Sequence changes in a nanobody directed at a MoaD/ThiS family protein from Nitrospira

One phenylalanine dominates the site described here. It lies in a glycine-rich loop near the C-terminal end of the target, a MoaD/ThiS family protein from Nitrospira, and side chains from all three binding loops of the nanobody converge on it. Proteins of this family are small, ubiquitin-like sulfur carriers. Structures and outcomes alike are computed, not measured: the effect of each sequence change is inferred from how favorably a structure prediction model rates the interface.

Target sequence: MVTIELLGQLQTVDGERDVAVELTAPVSVRQVIQRQGIQLRHLLQLIREKKVLVTINKKIASDDSLVHDGDAIRLVGHDGFGGSGLGPTHS

Starting nanobody sequence: QVQLVESGGGLVQAGGSLRLSCAASRRTFEIVEMAWFRQAPGKEREFVAKINWLDGSTTYGDSVKGRFTISRDKGKNTVYLQMDSLKPEDTAVYYCAALIYDPDLDFDPIKKYWGQGTQVTVSS

The two are predicted to dock like this:
């Protein structure tokens, strides 16, 4: 069982913040997200825009990092430096 | 608490170069991104450059593109700003900033930290 927590205002389309996924072989974080279909598809664009921090087992990872059975994934939404809510004109 | 320590500021002639450094404390959890900002007297703080810690991708403010280069040394938790072709308009206090992931926080695990700043003065 792989778990996915959604933080920083991220949710599934249905407003859930926790997803459990069965995994029979290691796959990338991106593939785990893709397999959830419409519920998580919107996160792929946010990841491309650097608006989502990907972590596996409390360590920073990327969307192409491998996920193994028993892993805990956190996807954390953020604007970083220069996001719309924290643009370059704010400290 | 994370501490950011800037160094490398000073006085330089127009057309000259300086290299700023900023080291994050050894007890920093996970660095997500580091950045440089600057503030001249009477002006708002201005974005200068940022670097993604994992993949090294960079973004620059329009006023410094082509003249400044941001880089990082992951092993030293240090970000650098190489400033070339300096102009009097670059005179400011330069601030290091870091975006830090703390895995022990449940709701807002990403925090921003700021250094105290280092003065850069470019004389004509």
């Amino acid at each position: 069982m792989v778990t996915i927590e959604l933080l920083g205002q991220l949710q599934t389309v249905d407003g859930e913040r926790d997803v459990a996924v069965e995994l029979t072989a290691p796959v990338s974080v991106r593939q785990v997200i893709q397999r959830q279909g419409i519920q998580l598809r919107h996160l792929l664009q946010l990841i491309r825009e650097k608006k989502v921090l990907v972590t596996i087992n409390k360590k920073i990872a990327s969307d192409d990092s491998l996920v193994h059975d028993g892993d805990a994934i956190r996807l954390v939404g953020h604007d970083g430096f220069g996001g719309s809510g924290l643009g370059p004109t704010h400290s | 608490q994370v501490q950011l320590v800037e160094s490398g500021g000073g006085l330089v002639q127009a057309g000259g170069s300086l290299r700023l450094s900023c080291a994050a404390s050894r007890r920093t959890f996970e660095i997500v991104e580091m950045a440089w900002f600057r503030q001249a007297p009477g002006k708002e703080r201005e974005f200068v450059a940022k670097i993604n810690w994992l993949d090294g991708s960079t973004t620059y403010g329009d006023s410094v593109k082509g003249r400044f280069t941001i880089s990082r040394d992951k092993g030293k938790n240090t970000v650098y700003l190489q400033m070339d072709s300096l102009k009097p308009e670059d005179t400011a206090v330069y601030y290091c900033a870091a975006l830090i992931y703390d895995p022990d926080l449940d709701f807002d695990p990403i925090k921003k930290y700021w250094g105290q700043g280092t003065q850069v003065t470019v004389s004509s």

Residues are numbered sequentially along each chain, so the nanobody positions do not follow a standard antibody scheme. The phenylalanine is the target's Phe81. In the starting design it is contacted by the binder's Glu33 and Ala35 (CDR1), Phe37 (framework), and Ala97, Leu99 and Lys112 (CDR3). The side chains of Glu33, and of Lys50 in CDR2, also hydrogen-bond to its backbone. Beside it lies a greasy strand surface formed by the target's Leu7, Leu53 and Val76, which receives the binder's Val32, Tyr101, Pro109 and Ile110. Basic target residues, Lys50, Lys58, Lys59 and Arg74, surround these patches, and the binder's Asp55 forms a salt bridge with the first of them. Each mutant below is built on the current lead, at first the starting design, and is compared with it.

The first mutant combines I31F in CDR1 with K112V in CDR3. Swap in I31F + K112V and the binder is predicted to end up binding much like the current lead, which stays unchanged. Residue 31 makes only marginal contact with the target's Ile60, before and after. Lys112 hydrogen-bonds to the backbone of the target's Gly80 and lies against Phe81; Val112 keeps only the second contact. The binder's Glu30 gains a contact with the target's Lys59. The lost hydrogen bond is perhaps offset because an uncharged side chain suits the aromatic ring.

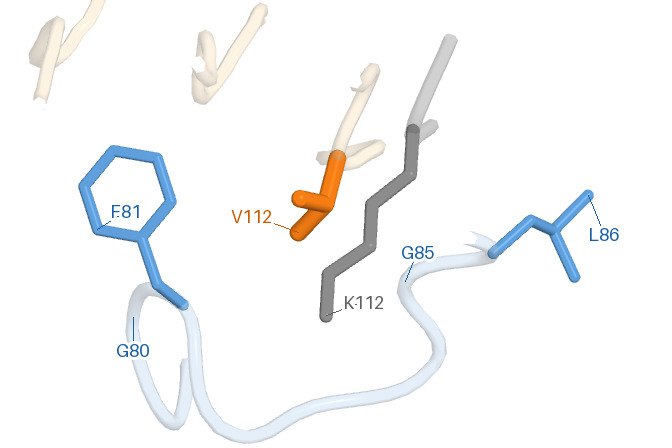
Close-up of K112V near the target's Gly80, Phe81, Gly85 and Leu86, with the old side chain in gray, the new one in orange and the target's residues in blue. These views use one predicted model apiece and draw its polar contacts as dashes; a bond that most other predictions lack is treated as absent in the text.

The second mutant pairs L54V in CDR2 with Y101W in CDR3. With L54V + Y101W in place, the binder is predicted to underperform the current lead, and neither mutation is kept. Leu54 rests on the target's Ser62, whereas Val54 reaches only the edge of Ile60. Tyr101 lies over the target's Leu53, Thr55 and Ile60 and hydrogen-bonds to Arg74. Trp101 covers the same three residues and adds Lys58 and Lys59, but the bond to Arg74 is gone. That lost polar contact may outweigh the wider coverage, although the shorter side chain at position 54 could also contribute.

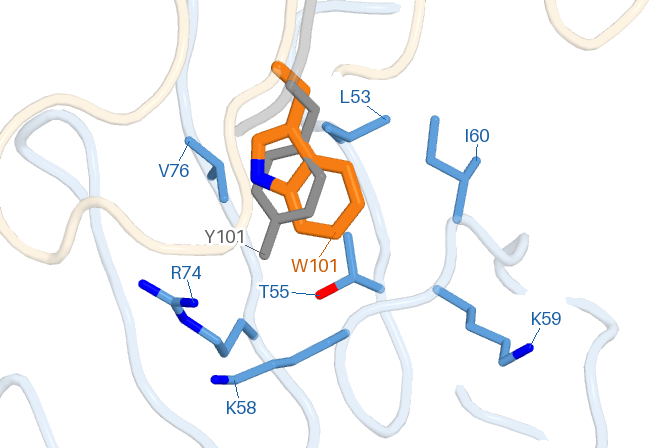
Close-up of Y101W with the target's Leu53, Thr55, Lys58, Lys59, Ile60, Arg74 and Val76.

The third mutant carries two conservative CDR1 changes, V32I and E33D. Status of V32I + E33D: affinity is predicted to be retained from the current lead, which is not replaced. Ile32 packs against the target's Leu53 just as Val32 does. Glu33 both touches the target's Phe81 and hydrogen-bonds to its backbone; the shorter Asp33 keeps the contact with the ring but not the hydrogen bond. The near-equal result suggests that this hydrogen bond is not critical, or that the larger isoleucine compensates for it.

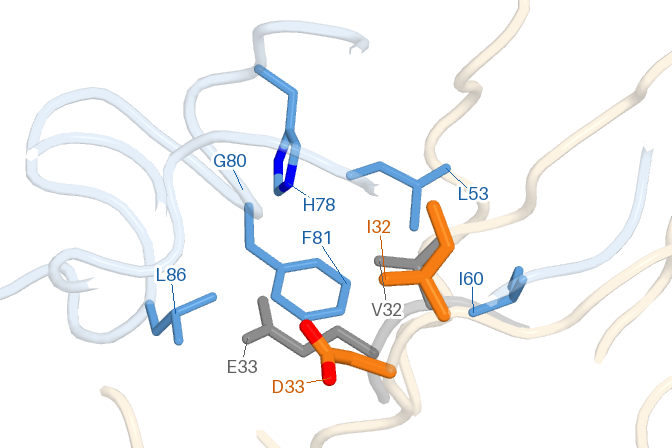
Close-up of V32I and E33D with the target's Leu53, Ile60, His78, Gly80, Phe81 and Leu86.

The fourth mutant joins S57Y in CDR2 with K112M in CDR3. Carrying S57Y + K112M, the binder is predicted to attach to the target more firmly, and both mutations pass into the new current lead. Residue 57 stays at the margin of the target's Lys50 whether it is serine or tyrosine. Met112 gives up the hydrogen bond to the backbone of Gly80 but keeps its place against Phe81, where a flexible, uncharged side chain plausibly suits the ring. Elsewhere, Glu30 gains a contact with the target's Lys59 and Glu33 loses its hydrogen bond to the backbone of Phe81. The two mutations are not separated, so neither can be credited alone.

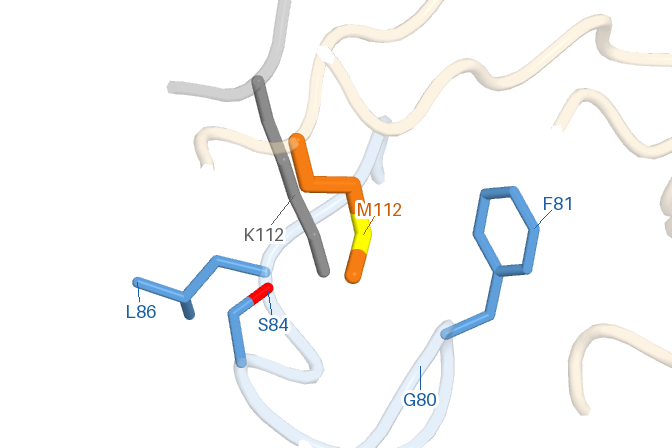
Close-up of K112M with the target's Gly80, Phe81, Ser84 and Leu86.

The fifth mutant has E30D in CDR1 and L99E in CDR3. Swap in E30D + L99E and the binder is predicted to end up weaker; the current lead stands. In that lead, Glu30 touches the target's Lys59 and Ile60, forms a salt bridge with Lys59 and hydrogen-bonds to the backbone of Ile60. The shorter Asp30 keeps only the contact with Ile60. Leu99 sits on the target's Gly80 and Phe81; Glu99 holds on to Phe81 and gains a hydrogen bond to His78. Glu33 and Lys50 of the binder also regain hydrogen bonds to the backbone of Phe81. These gains do not rescue the mutant, probably because aspartate is too short to keep the Lys59 salt bridge, though a charge in place of leucine may also cost something.

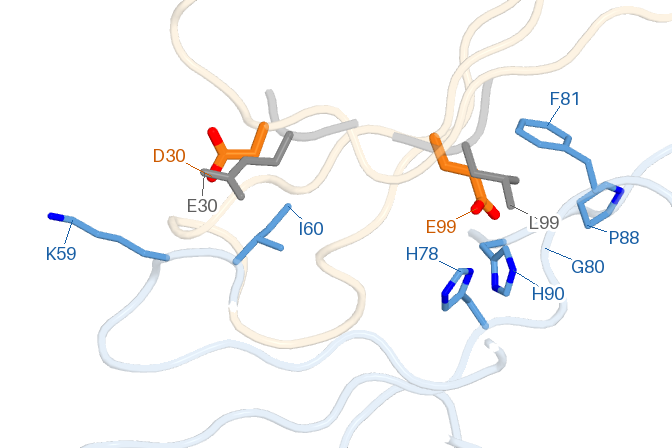
Close-up of L99E and E30D with the target's Lys59, Ile60, His78, Gly80, Phe81, Pro88 and His90.

The sixth mutant pairs D55N in CDR2 with I110L in CDR3. With D55N + I110L in place, the binder is predicted to underperform the current lead by a wide margin, and both are dropped. Asp55 forms a salt bridge with the target's Lys50; the uncharged Asn55 has no stable contact with the target. Leu110 still covers the target's Leu53, Val76 and His78, as Ile110 does, while Leu99 loses its contact with Gly80. Loss of the charge pair is the likelier cause, but the contacts alone do not explain so large a drop.

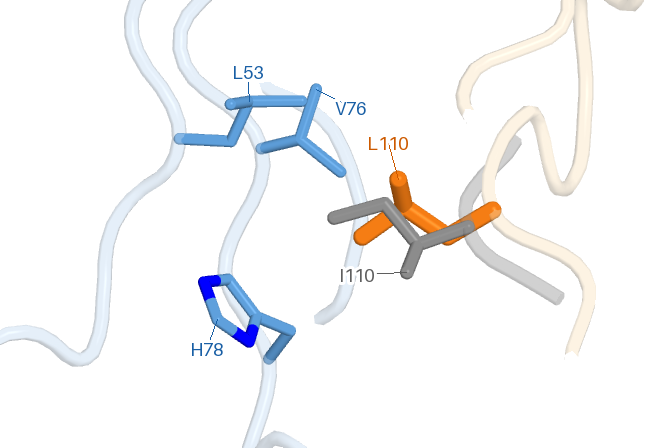
Close-up of I110L with the target's Leu53, Val76 and His78.

The seventh mutant places E30I in CDR1 and A97M in CDR3. Status of E30I + A97M: affinity is predicted to be greatly diminished versus the current lead, which is retained. Glu30 has its salt bridge with the target's Lys59, and Ala97 is a small residue against Phe81. For the mutant the model cannot place the binder reliably, so its new contacts cannot be read. Isoleucine cannot pair with the lysine's charge, and methionine is much larger than alanine; either could be responsible.

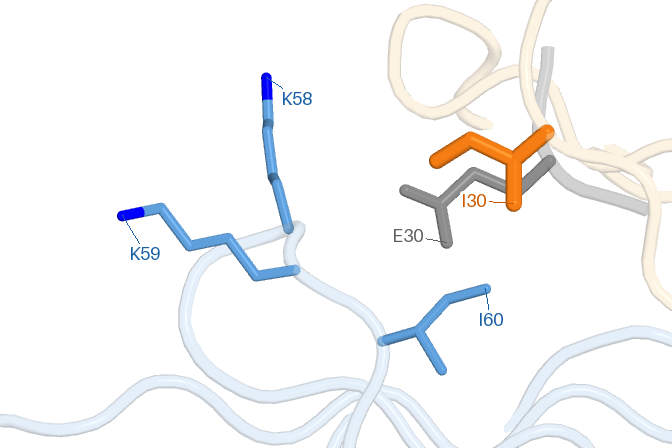
Close-up of E30I with the target's Lys58, Lys59 and Ile60.

The eighth mutant changes two neighbors in CDR2, L54M and D55V. Carrying L54M + D55V, the binder is predicted to attach to the target less firmly, and the current lead is kept. Leu54 contacts the target's Ala61 and Ser62; Met54 shifts to Ile60 and Ala61. Val55 cannot form the salt bridge that Asp55 makes with the target's Lys50, which may be the main loss. In addition, Glu30 no longer pairs with Lys59, and the binder's Asp106 comes close to the target's Glu5, a like charge.

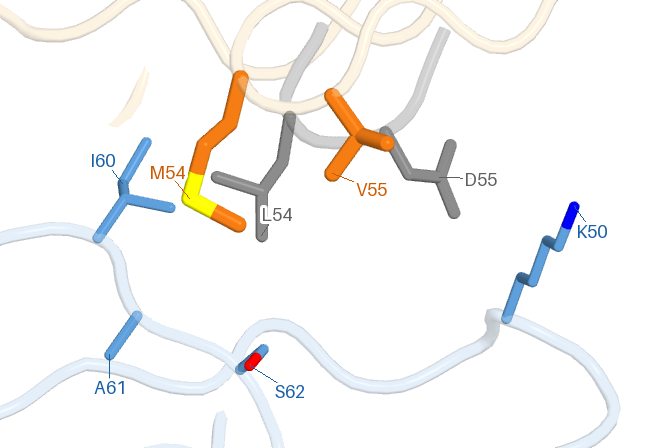
Close-up of L54M and D55V with the target's Lys50, Ile60, Ala61 and Ser62.

The ninth mutant combines D55P in CDR2 with P103I in CDR3. Swap in D55P + P103I and the binder is predicted to end up far weaker, so the current lead remains. Asp55 supplies the salt bridge to the target's Lys50, while Pro103 rests on Lys58 and hydrogen-bonds to Arg74 through its own backbone. No reliable arrangement is predicted for the mutant, so the fate of these contacts is unknown. Proline at position 55 certainly removes the negative charge, a plausible part of the loss.

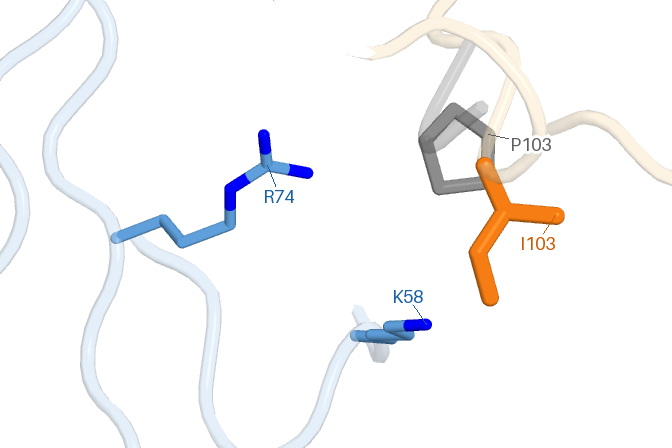
Close-up of P103I with the target's Lys58 and Arg74.

The tenth mutant has A35V in CDR1 and N52Y in CDR2. With A35V + N52Y in place, the binder is predicted to underperform the current lead, and neither is carried forward. Val35 touches the target's Phe81 as Ala35 does. Asn52 only grazes the target's Lys50, whereas Tyr52 lies fully against it. Despite that gain, Glu30 loses its salt bridge with the target's Lys59, which may account for part of the decline.

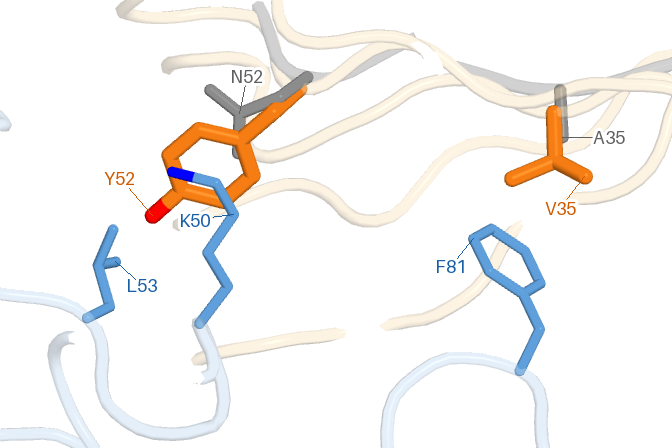
Close-up of N52Y and A35V with the target's Lys50, Leu53 and Phe81.

The eleventh mutant carries two CDR3 changes, L99V and P103I. Status of L99V + P103I: affinity is predicted to be greatly diminished versus the current lead, which stays in place. Val99 retains the contacts of Leu99 with the target's Gly80 and Phe81. Ile103 still rests on Lys58, but its backbone hydrogen bond to Arg74 is lost, as is that of Leu105, and Glu30 no longer pairs with Lys59. Losing so many polar contacts probably matters more than the slightly smaller side chain at position 99.

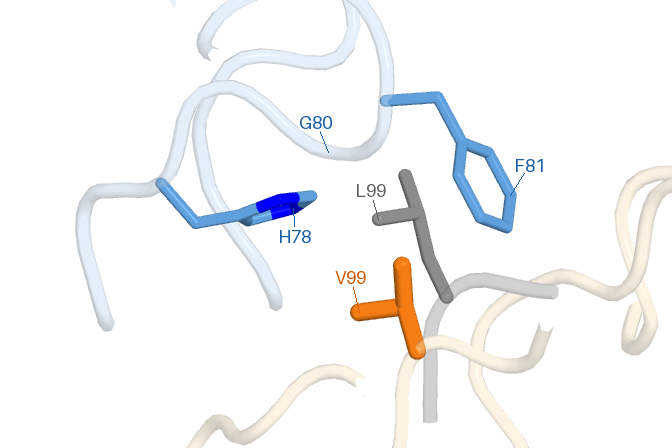
Close-up of L99V with the target's His78, Gly80 and Phe81.

The twelfth mutant joins E33H in CDR1 with D55T in CDR2. Carrying E33H + D55T, the binder is predicted to attach to the target less firmly, and the current lead is unchanged. His33 keeps the contact that Glu33 makes with the target's Phe81. Thr55 has no charge to offer the target's Lys50, and the salt bridge disappears, which is the more evident reason for the loss.

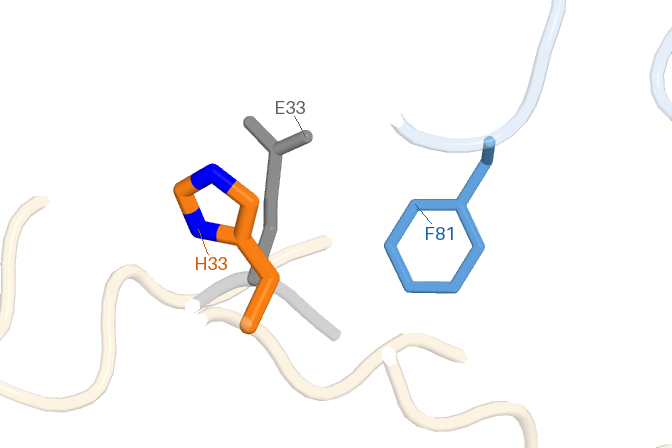
Close-up of E33H with the target's Phe81.

The thirteenth mutant pairs A97Y with Y101T, both in CDR3. Swap in A97Y + Y101T and the binder is predicted to end up far weaker; both mutations are discarded. Ala97 fits against the target's Phe81, and Tyr101 covers Leu53, Thr55 and Ile60 while hydrogen-bonding to Arg74. The mutant's binding arrangement is again not predicted reliably. Threonine is too small to replace the tyrosine's broad aromatic surface, and tyrosine is far bulkier than alanine, so either change may contribute.

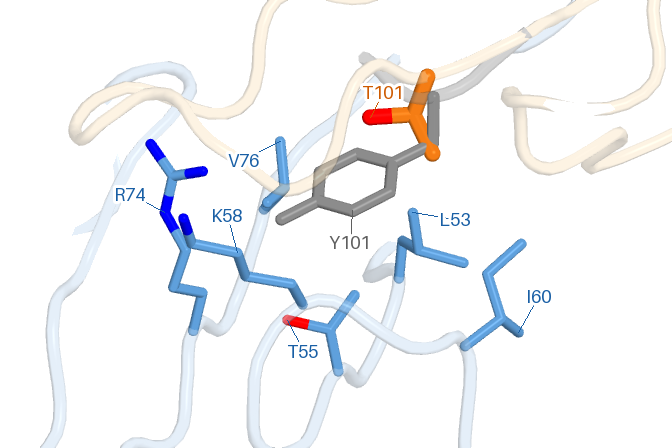
Close-up of Y101T, with the variant laid onto the earlier design's pose, showing the target's Leu53, Thr55, Lys58, Ile60, Arg74 and Val76.

The fourteenth mutant has Y57E in CDR2 and D106K in CDR3. With Y57E + D106K in place, the binder is predicted to outperform the current lead, and it becomes the new one. Tyr57 stays at the margin of the target's Lys50, whereas Glu57 forms a salt bridge with it, a natural match of opposite charges and a likely source of the gain. Residue 106 makes only slight contact in either form: Asp106 lies near the target's Leu7 and Arg74, and Lys106 near these and Glu5. Its share of the improvement is not resolved.

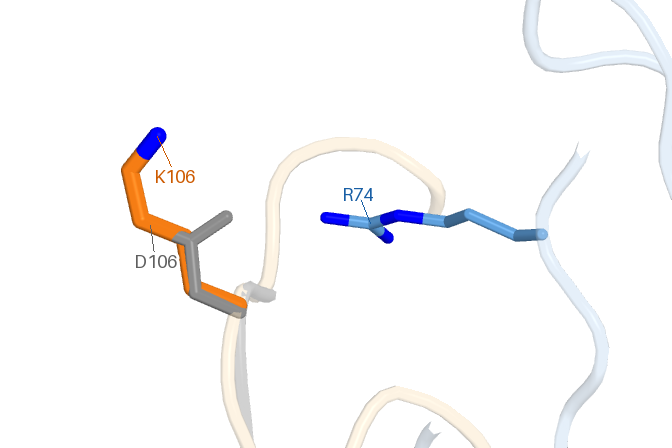
Close-up of D106K with the target's Arg74.

The fifteenth mutant combines D55S in CDR2 with L99I in CDR3. Status of D55S + L99I: affinity is predicted to be diminished versus the current lead, which is kept. Ile99 makes the same contacts with the target's Gly80 and Phe81 as Leu99. Ser55 is small and uncharged, and the salt bridge from position 55 to the target's Lys50 is lost, the likelier cause. Leu54 also leaves Ser62, while Phe37 gains a contact with Leu86.

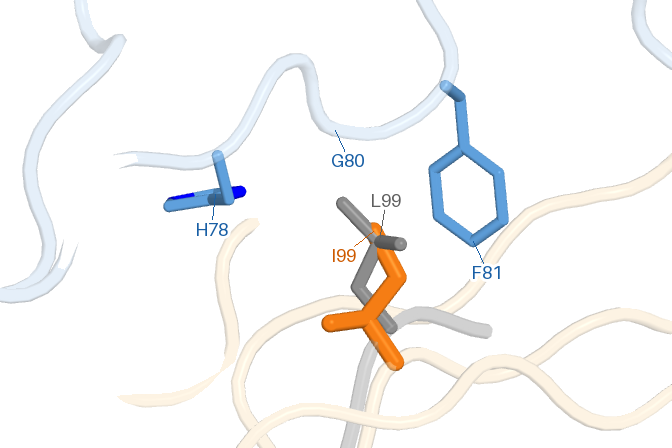
Close-up of L99I with the target's His78, Gly80 and Phe81.

The sixteenth mutant places E30D in CDR1 and K106D in CDR3. Carrying E30D + K106D, the binder is predicted to attach to the target less firmly, and neither mutation is adopted. In the current lead Glu30 touches only the target's Ile60, and Asp30 does the same. Asp106 gains a salt bridge with Arg74 that Lys106 cannot make. The listed contacts therefore do not explain the decline.

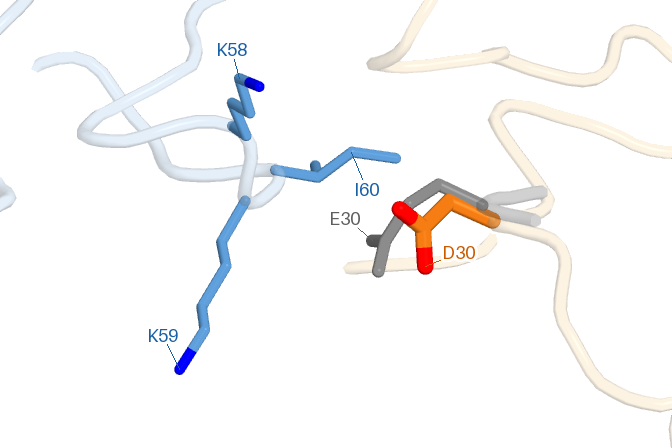
Close-up of E30D with the target's Lys58, Lys59 and Ile60.

The best design overall is thus the fourteenth mutant, which differs from the starting nanobody by S57E, D106K and K112M. It is predicted to bind better than the start, and its modelled interface is confident.

Final nanobody sequence: QVQLVESGGGLVQAGGSLRLSCAASRRTFEIVEMAWFRQAPGKEREFVAKINWLDGETTYGDSVKGRFTISRDKGKNTVYLQMDSLKPEDTAVYYCAALIYDPDLKFDPIKMYWGQGTQVTVSS

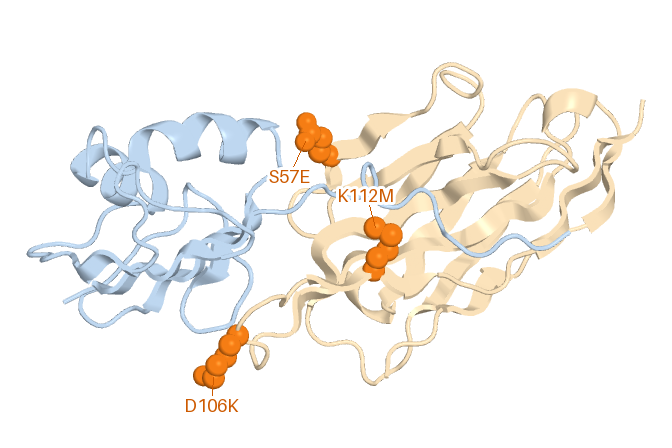
The whole final complex, with the target in pale blue, the binder in pale orange and the side chains that differ from the start as orange spheres.

Taken together, the predictions favor a binder that surrounds the target's Phe81 with well-fitted, mostly nonpolar side chains. Position 97 appears to need a small residue, since both mutants with a larger one collapse. Leucine is favored at 99, although its replacements were never tested alone. Position 112 does not need its lysine: valine is tolerated, and methionine is part of an improved mutant. Position 33 tolerates aspartate. Over the strand surface, the predictions favor Tyr101, which combines aromatic coverage with a hydrogen bond to Arg74, and a branched aliphatic residue at 32.

Facing the target's Lys50, negative charge is favored. Every mutant that replaces Asp55 is predicted to be weaker, always alongside a second mutation, and Glu57 adds a further salt bridge in the best design. Pro103 is best left alone, as both mutants with isoleucine there fall far behind. Glu30 is also best kept, even though its salt bridge with Lys59 is not present in every model. At position 106, lysine appears in the best design and a return to aspartate in a weaker one, but neither result isolates it. What the predictions advise against is neutralizing Asp55, enlarging Ala97, or trading the polar contacts with Arg74 for extra surface alone.